Scientist: The target is a DUF2147 domain-containing protein from Flavobacteriales, with this sequence: MLRKTFIFIFYFSIFTLHAQVKADDILGNWTTVENSVSVKVYRLNNEYRAKVTWFDERLGSGKPMNLRHDTQNLDPELRKRKVIGMEILEGLKFNPATSSWENGTIYDGSSGRYWDSSVTLNKDGTLKVRGYWKVKWIGKSLIFRRVNPGTFKKL

The starting design is a 67-residue minibinder: DDENPTPEELLKLAREAFEFLKEMGQIEAAVEVYEQFRDRIEENKDPETVAYLLERLDEIYREIFGQ

Modelled complex:
Amino acid sequence: MLRKTFIFIFYFSIFTLHAQVKADDILGNWTTVENSVSVKVYRLNNEYRAKVTWFDERLGSGKPMNLRHDTQNLDPELRKRKVIGMEILEGLKFNPATSSWENGTIYDGSSGRYWDSSVTLNKDGTLKVRGYWKVKWIGKSLIFRRVNPGTFKKL
Amino acid sequence: DDENPTPEELLKLAREAFEFLKEMGQIEAAVEVYEQFRDRIEENKDPETVAYLLERLDEIYREIFGQ
């Protein structure tokens, strides 16, 4: 009886002793591994969110990034917003049981649609942002690497 | 690695996903989602079940996108 209790407690302690990812570990500046889009992940109240800070001007229309707007948005009022500064991740909440940020939404500017979203931080320090429909295995992921603020402005 | 839909549930979900993506005009996403269903089906250990489900999946996809 007592030996079985120790084994269970020790096993549970081993799982808790592995350094768990902390909720604030995703804060900061990130860019896609293909260097197409950069975002700033920030916390507002008890939610994690992200806004666009840079994108490759050579993609799409070729206009300077400060002149590009969210023209595919289904809401006419949101079509006026600039791509720089727009929110693309919203509503994420950290779940310590899964070590992930769950139940958010991601905005796809090319379709004007929102998808369900979850986020995980990989052991190599990259950020996996998943957009999905109904169940997580139906969807698409973006991989980001951490960067310093303003890394791409000087190019 | 958590929930495993039955073959019937999986095919129903595939139809719903393809209909939604067609309605949204997202043909490129539909191709990606089709491949994800193929990958999920191919995880089944019974080759006869895999062959059956892949054929049903292809029929659903053609019905919705291929005319």

How does it sit on the target?

Colleague: It has no reliably predicted placement. All the structures and binding effects we discuss are computed, not measured in a laboratory.

Scientist: Call the best design so far the baseline. The first trial is p.Asp2Glu, at a binder loop residue with no assignable contacts. Is it tolerated without loss of predicted affinity?

Colleague: Yes, and predicted affinity even improves, so it is carried forward. Glu2 forms a salt bridge with target Lys134, perhaps helped by its longer reach.

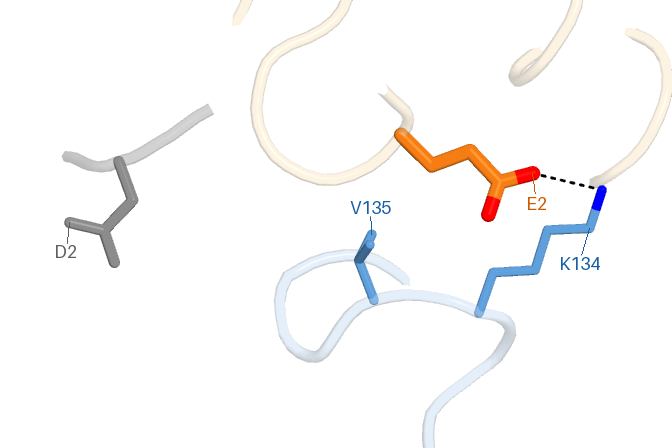
The p.Asp2Glu edit, with the old binder laid onto the new pose, the old side chain gray, the new one orange, and target Lys134 and Val135 blue. These views use one predicted model apiece and draw its polar contacts as dashes; a bond that most other predictions lack is treated as absent in the text.

Scientist: Binder Leu21, in helix 1, rests against target Trp115, while Glu28, in helix 2, has no steady partner. How does p.Leu21Phe/p.Glu28Asp compare with the baseline?

Colleague: Its predicted affinity falls short. Phe21 touches target Trp115 and Trp133, and Asp28 stays unengaged. Binder Gln36 gains contact with target Ile138 and Gly139, but binder Glu16 leaves target Trp133, and binder Gln26 loses a hydrogen bond to target Asp108. The larger ring may shift the fit, though neither edit is isolated.

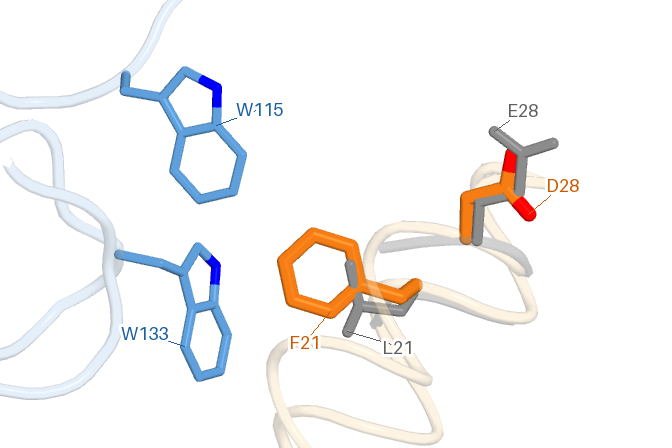
The p.Leu21Phe/p.Glu28Asp edits with target Trp115 and Trp133, the old binder overlaid on the new pose.

Scientist: Binder Met24, in helix 1, lies against target Arg113 and Trp115. How does p.Met24His look for binding?

Colleague: Poor; modelled binding deteriorates. His24 keeps only Arg113, and binder Leu21 also loses Trp115, although binder Gln26 gains it. Less nonpolar cover for that ring may be the cost in this design.

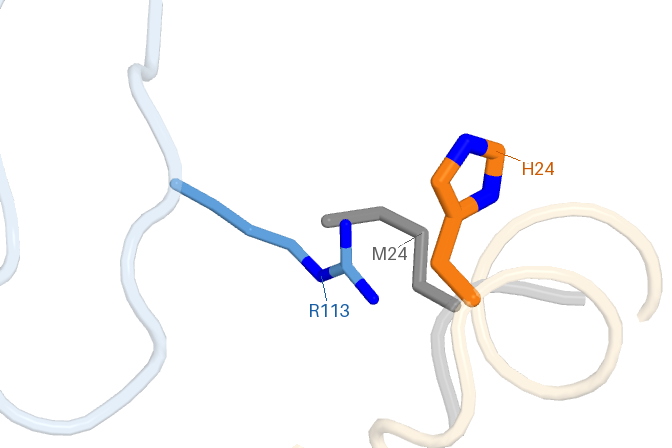
The p.Met24His edit beside target Arg113, the old binder overlaid on the new pose.

Scientist: In the binder's helix 2, Glu32 touches target Lys140, and Gln36 hydrogen-bonds to the backbone of target Gly139. Is p.Glu32Leu/p.Gln36Asn predicted to bind more poorly than the baseline?

Colleague: No, it is predicted to bind more strongly, and both edits stay. Leu32 meets Gly139 and Lys140. Asn36 keeps the hydrogen bond and adds target Trp137 and Ile138. Binder Glu16 loses target Trp133, and binder Gln26 its bond to target Asp108. Closer packing probably outweighs those losses, but neither edit can take sole credit.

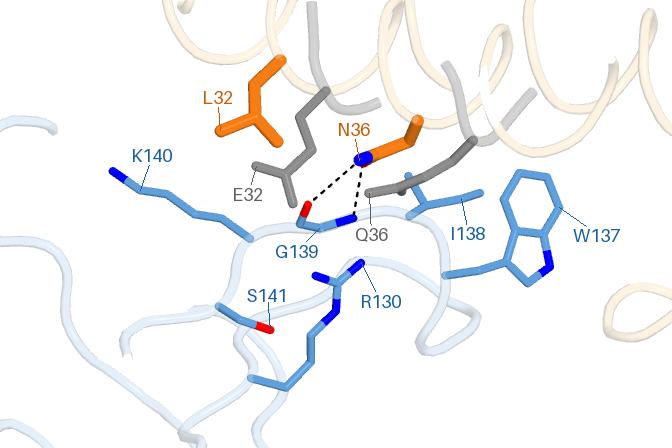
The p.Glu32Leu/p.Gln36Asn edits near target Trp137, Ile138, Gly139 and Lys140.

Scientist: Binder loop residue Glu3 touches target Val135, and binder Leu32 has those Gly139 and Lys140 contacts. Is p.Glu3Ile/p.Leu32Met expected to bind more tightly than the baseline?

Colleague: No; predicted binding is weaker. Met32 keeps both partners, but Ile3 finds no steady one, and binder Pro5 leaves target Trp137. That suggests a loosened loop, though methionine may contribute.

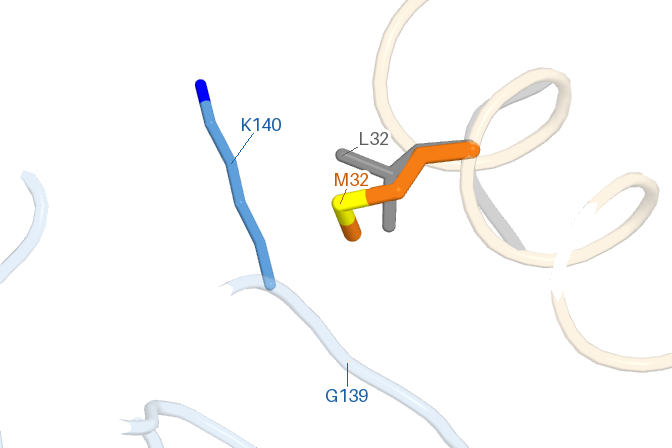
The p.Leu32Met edit beside target Gly139 and Lys140.

Scientist: Binder Ala17, in helix 1, sits against target Trp133. Does p.Ala17Met raise, lower or preserve predicted binding?

Colleague: It lowers predicted binding sharply, and the binder can no longer be placed reliably. There may be too little room here for a long side chain.

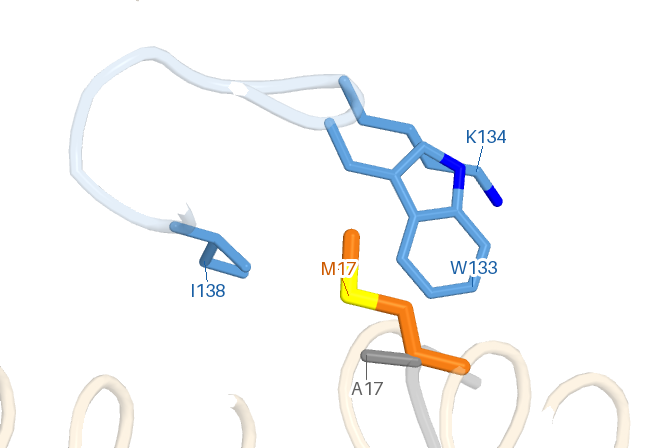
The p.Ala17Met edit with target Trp133, Lys134 and Ile138.

Scientist: Binder Gln26, in helix 2, only grazes target Ser111 and Arg113. Is p.Gln26Leu tolerated without loss of predicted affinity?

Colleague: Yes, computed affinity even improves, making this the baseline. Leu26 settles against target Arg113 and Trp115, and binder Glu3 gains a backbone hydrogen bond to target Trp137. Leucine plausibly suits the tryptophan ring and the hydrocarbon stem of arginine.

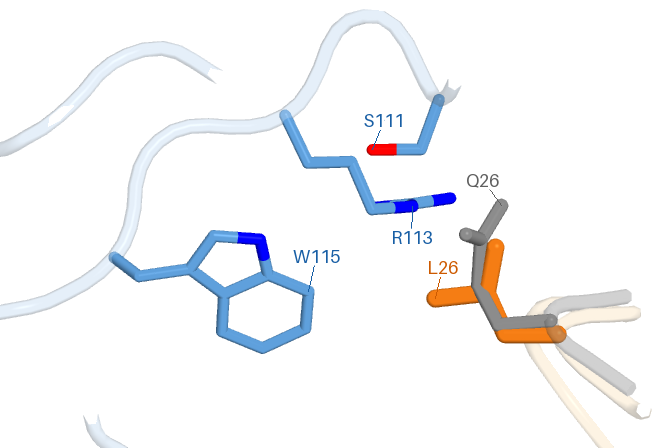
The p.Gln26Leu edit with target Ser111, Arg113 and Trp115.

Scientist: Binder Glu16, in helix 1, forms a salt bridge with target Lys134. How does p.Glu16Gly compare with the baseline?

Colleague: It falls far short in predicted affinity. Gly16 merely brushes target Trp133, and both the bridge and binder Glu3's backbone bond disappear. Besides removing the charge, flexible glycine may destabilize the helix.

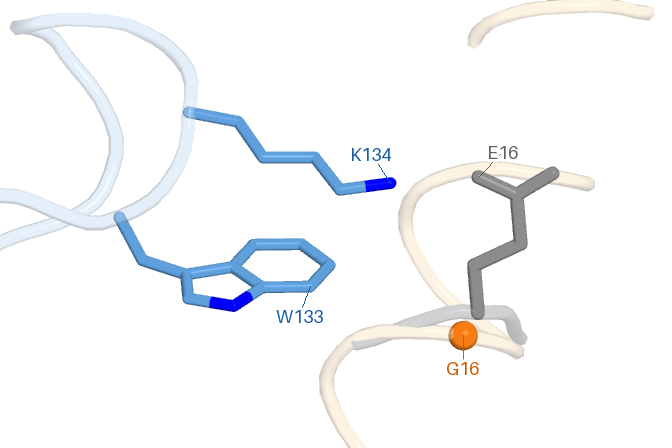
The p.Glu16Gly edit beside target Trp133 and Lys134.

Scientist: At that same bridging glutamate, how does p.Glu16Ala look?

Colleague: Poor; predicted binding deteriorates. Ala16 hardly reaches target Trp133, binder Glu3's backbone bond goes again, and binder Leu32 leaves target Gly139. Alanine favors helices, so the salt bridge itself probably matters.

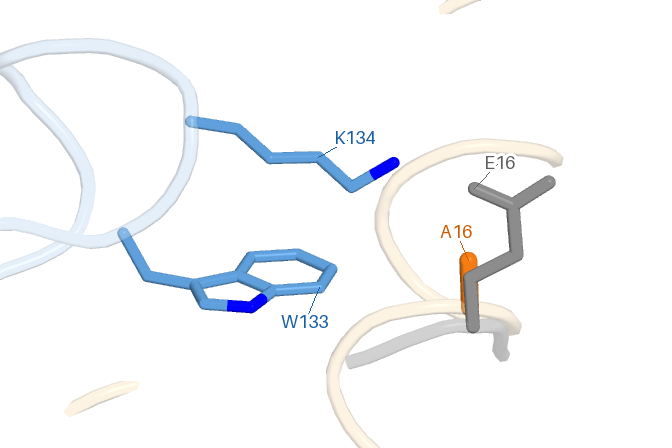
The p.Glu16Ala edit beside target Trp133 and Lys134.

Scientist: Binder Leu13, in helix 1, contacts target Trp133, Trp137 and Ile138. Binder Asn36 shares the latter two and bonds to target Gly139. Is p.Leu13Val/p.Asn36Gly predicted to bind more poorly than the baseline?

Colleague: Yes, far more poorly, with no dependable placement in the prediction. Shrinking both side chains may strip packing from the same patch, but their effects cannot be separated here.

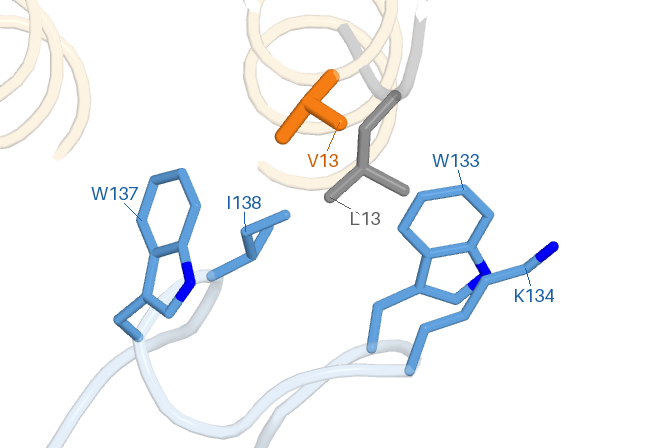
The p.Leu13Val edit with target Trp133, Lys134, Trp137 and Ile138.

Scientist: Binder Ala17 touches target Trp133, and binder Leu32 touches target Gly139 and Lys140. Is p.Ala17Met/p.Leu32Glu expected to bind more tightly than the baseline?

Colleague: No; computed binding is much weaker. Met17 reaches target Trp133, Lys134 and Ile138, and Glu32 forms a salt bridge with Lys140. Binder Glu3 bonds to the backbone of target Lys136, and binder Leu21 gains Trp133. However, binder Leu13 loses Trp133 and Ile138, and binder Glu16 loses its bridge. Methionine, already unfavorable alone, may displace contacts more valuable than those gained.

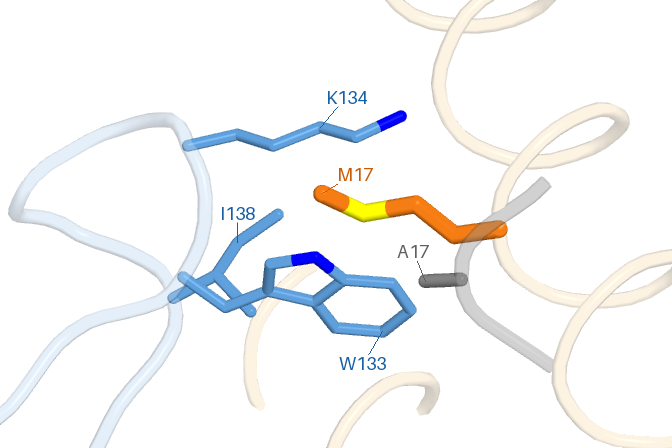
The p.Ala17Met edit near target Trp133, Lys134 and Ile138.

Scientist: Staying with binder Leu32, against target Gly139 and Lys140, does p.Leu32Arg raise, lower or preserve predicted binding?

Colleague: It lowers predicted binding greatly and leaves the placement uncertain. Repulsion between arginine and Lys140 is a plausible cause.

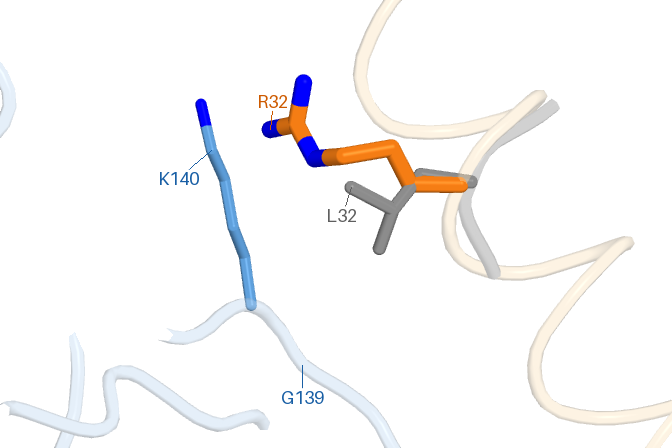
The p.Leu32Arg edit beside target Gly139 and Lys140.

Scientist: In the current baseline, binder Met24 touches only target Arg113. Is p.Met24His tolerated here without loss of predicted affinity?

Colleague: Yes, predicted affinity even improves, so it is kept. His24 still meets Arg113, while binder Leu32 loses target Gly139, so the contacts do not explain the gain. The earlier penalty may vanish because methionine no longer covers target Trp115, which binder Leu26 now touches.

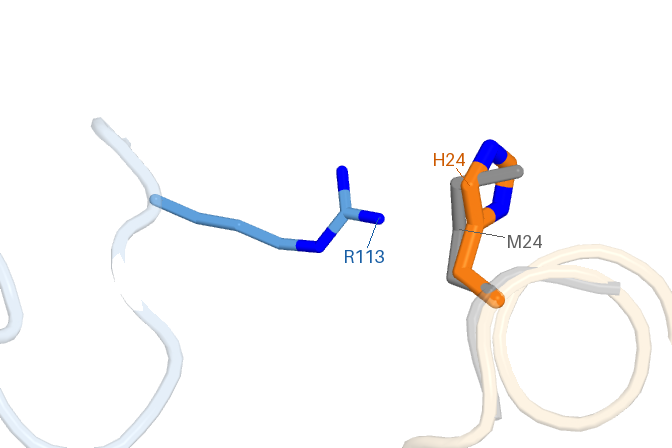
The p.Met24His edit beside target Arg113.

Scientist: Binder Glu3 touches target Val135 and has its backbone bond to target Trp137. Binder Phe20, in helix 1, lies against target Trp115 and Trp133. How does p.Glu3Leu/p.Phe20Met compare with the baseline?

Colleague: Its modelled affinity falls short. Met20 keeps both tryptophans, but Leu3 has no lasting contact. Binder Pro5 loses Trp137, and binder Leu26 loses target Arg113. The loop seems to loosen again, although losing the aromatic ring could also matter.

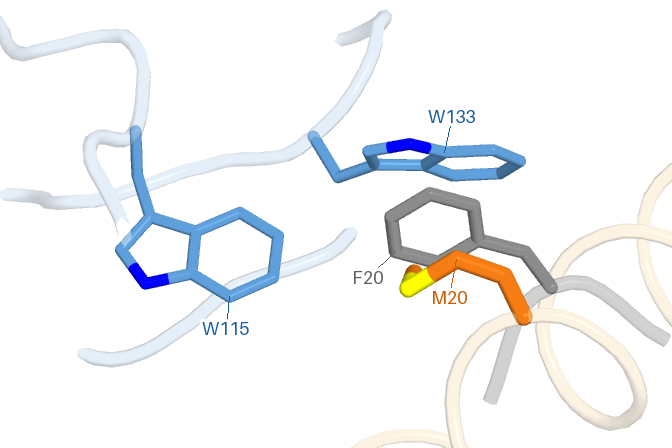
The p.Phe20Met edit with target Trp115 and Trp133.

Scientist: Binder Leu13 now rests against target Trp137 and Ile138. How does p.Leu13Lys look for binding?

Colleague: Very poor; predicted binding deteriorates steeply, with no trustworthy pose. Burying a charge against those nonpolar side chains is probably costly.

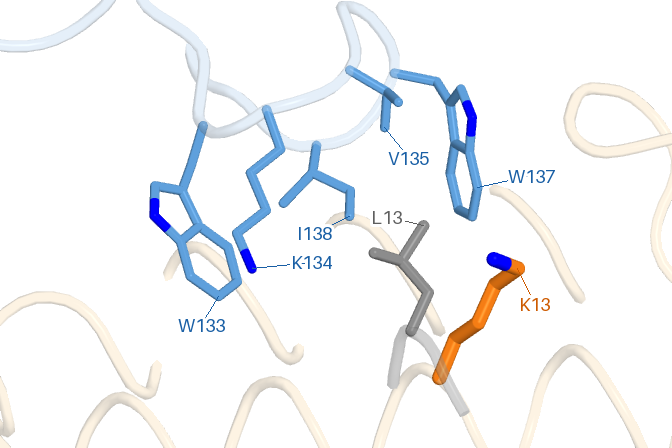
The p.Leu13Lys edit among target Trp133, Val135, Trp137 and Ile138.

Scientist: At that same leucine, is p.Leu13Val alone predicted to bind more poorly than the baseline?

Colleague: Yes, predicted binding is far weaker, and the placement is unresolved. Valine is nonpolar but shorter and less suited to helices, so leucine's reach and shape seem to matter too.

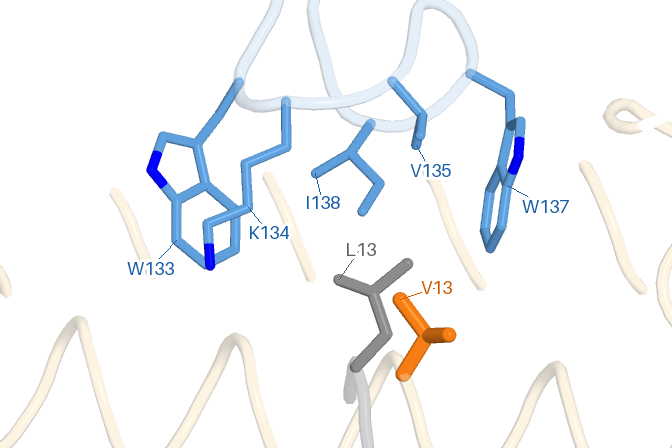
The p.Leu13Val edit among target Trp133, Val135, Trp137 and Ile138.

Scientist: Which design comes out best overall?

Colleague: The one carrying p.Asp2Glu/p.Met24His/p.Gln26Leu/p.Glu32Leu/p.Gln36Asn. It is predicted to bind far better than the start, with a confidently modelled interface. Its sequence is: DEENPTPEELLKLAREAFEFLKEHGLIEAAVLVYENFRDRIEENKDPETVAYLLERLDEIYREIFGQ

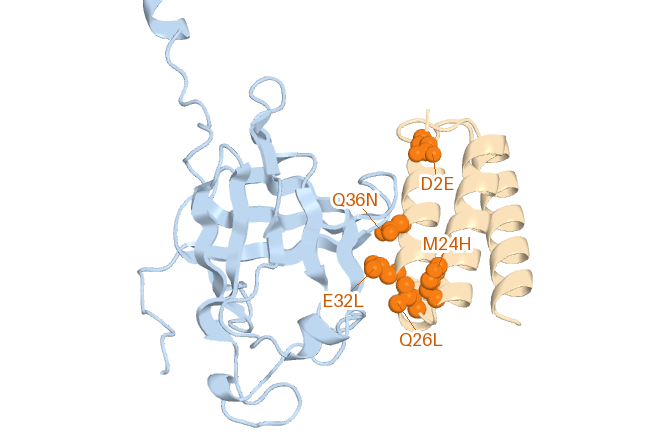
The whole final complex, with the target pale blue, the binder pale orange, and side chains that differ from the start as orange spheres.

Scientist: What does this target want from a binder?

Colleague: The predictions favor well-fitted nonpolar cover for its tryptophans, supported by polar contacts. Target Trp137 and Ile138 take binder Leu13, Phe37 and Asn36, helped by Pro5, Val33 and Arg40, and Asn36 also bonds to the target's Gly139 backbone. Target Trp115 and Trp133 share binder Phe20, with Leu26 beside the first and the small Ala17 beside the second.

Elsewhere on the binder, they favor an acid at 16 for target Lys134, and leucine at 32 for target Lys140, introduced together with Asn36. Histidine at 24, against target Arg113, helps only in the later background. Glu3 appears to hold the loop in place, whereas Glu2 helps early but is not among the final contacts.

They argue against shortening or charging binder position 13, removing the acid at 16, or placing methionine at 17 or arginine at 32. Nonpolar replacements at 3 also look unfavorable, though that evidence comes only from paired edits.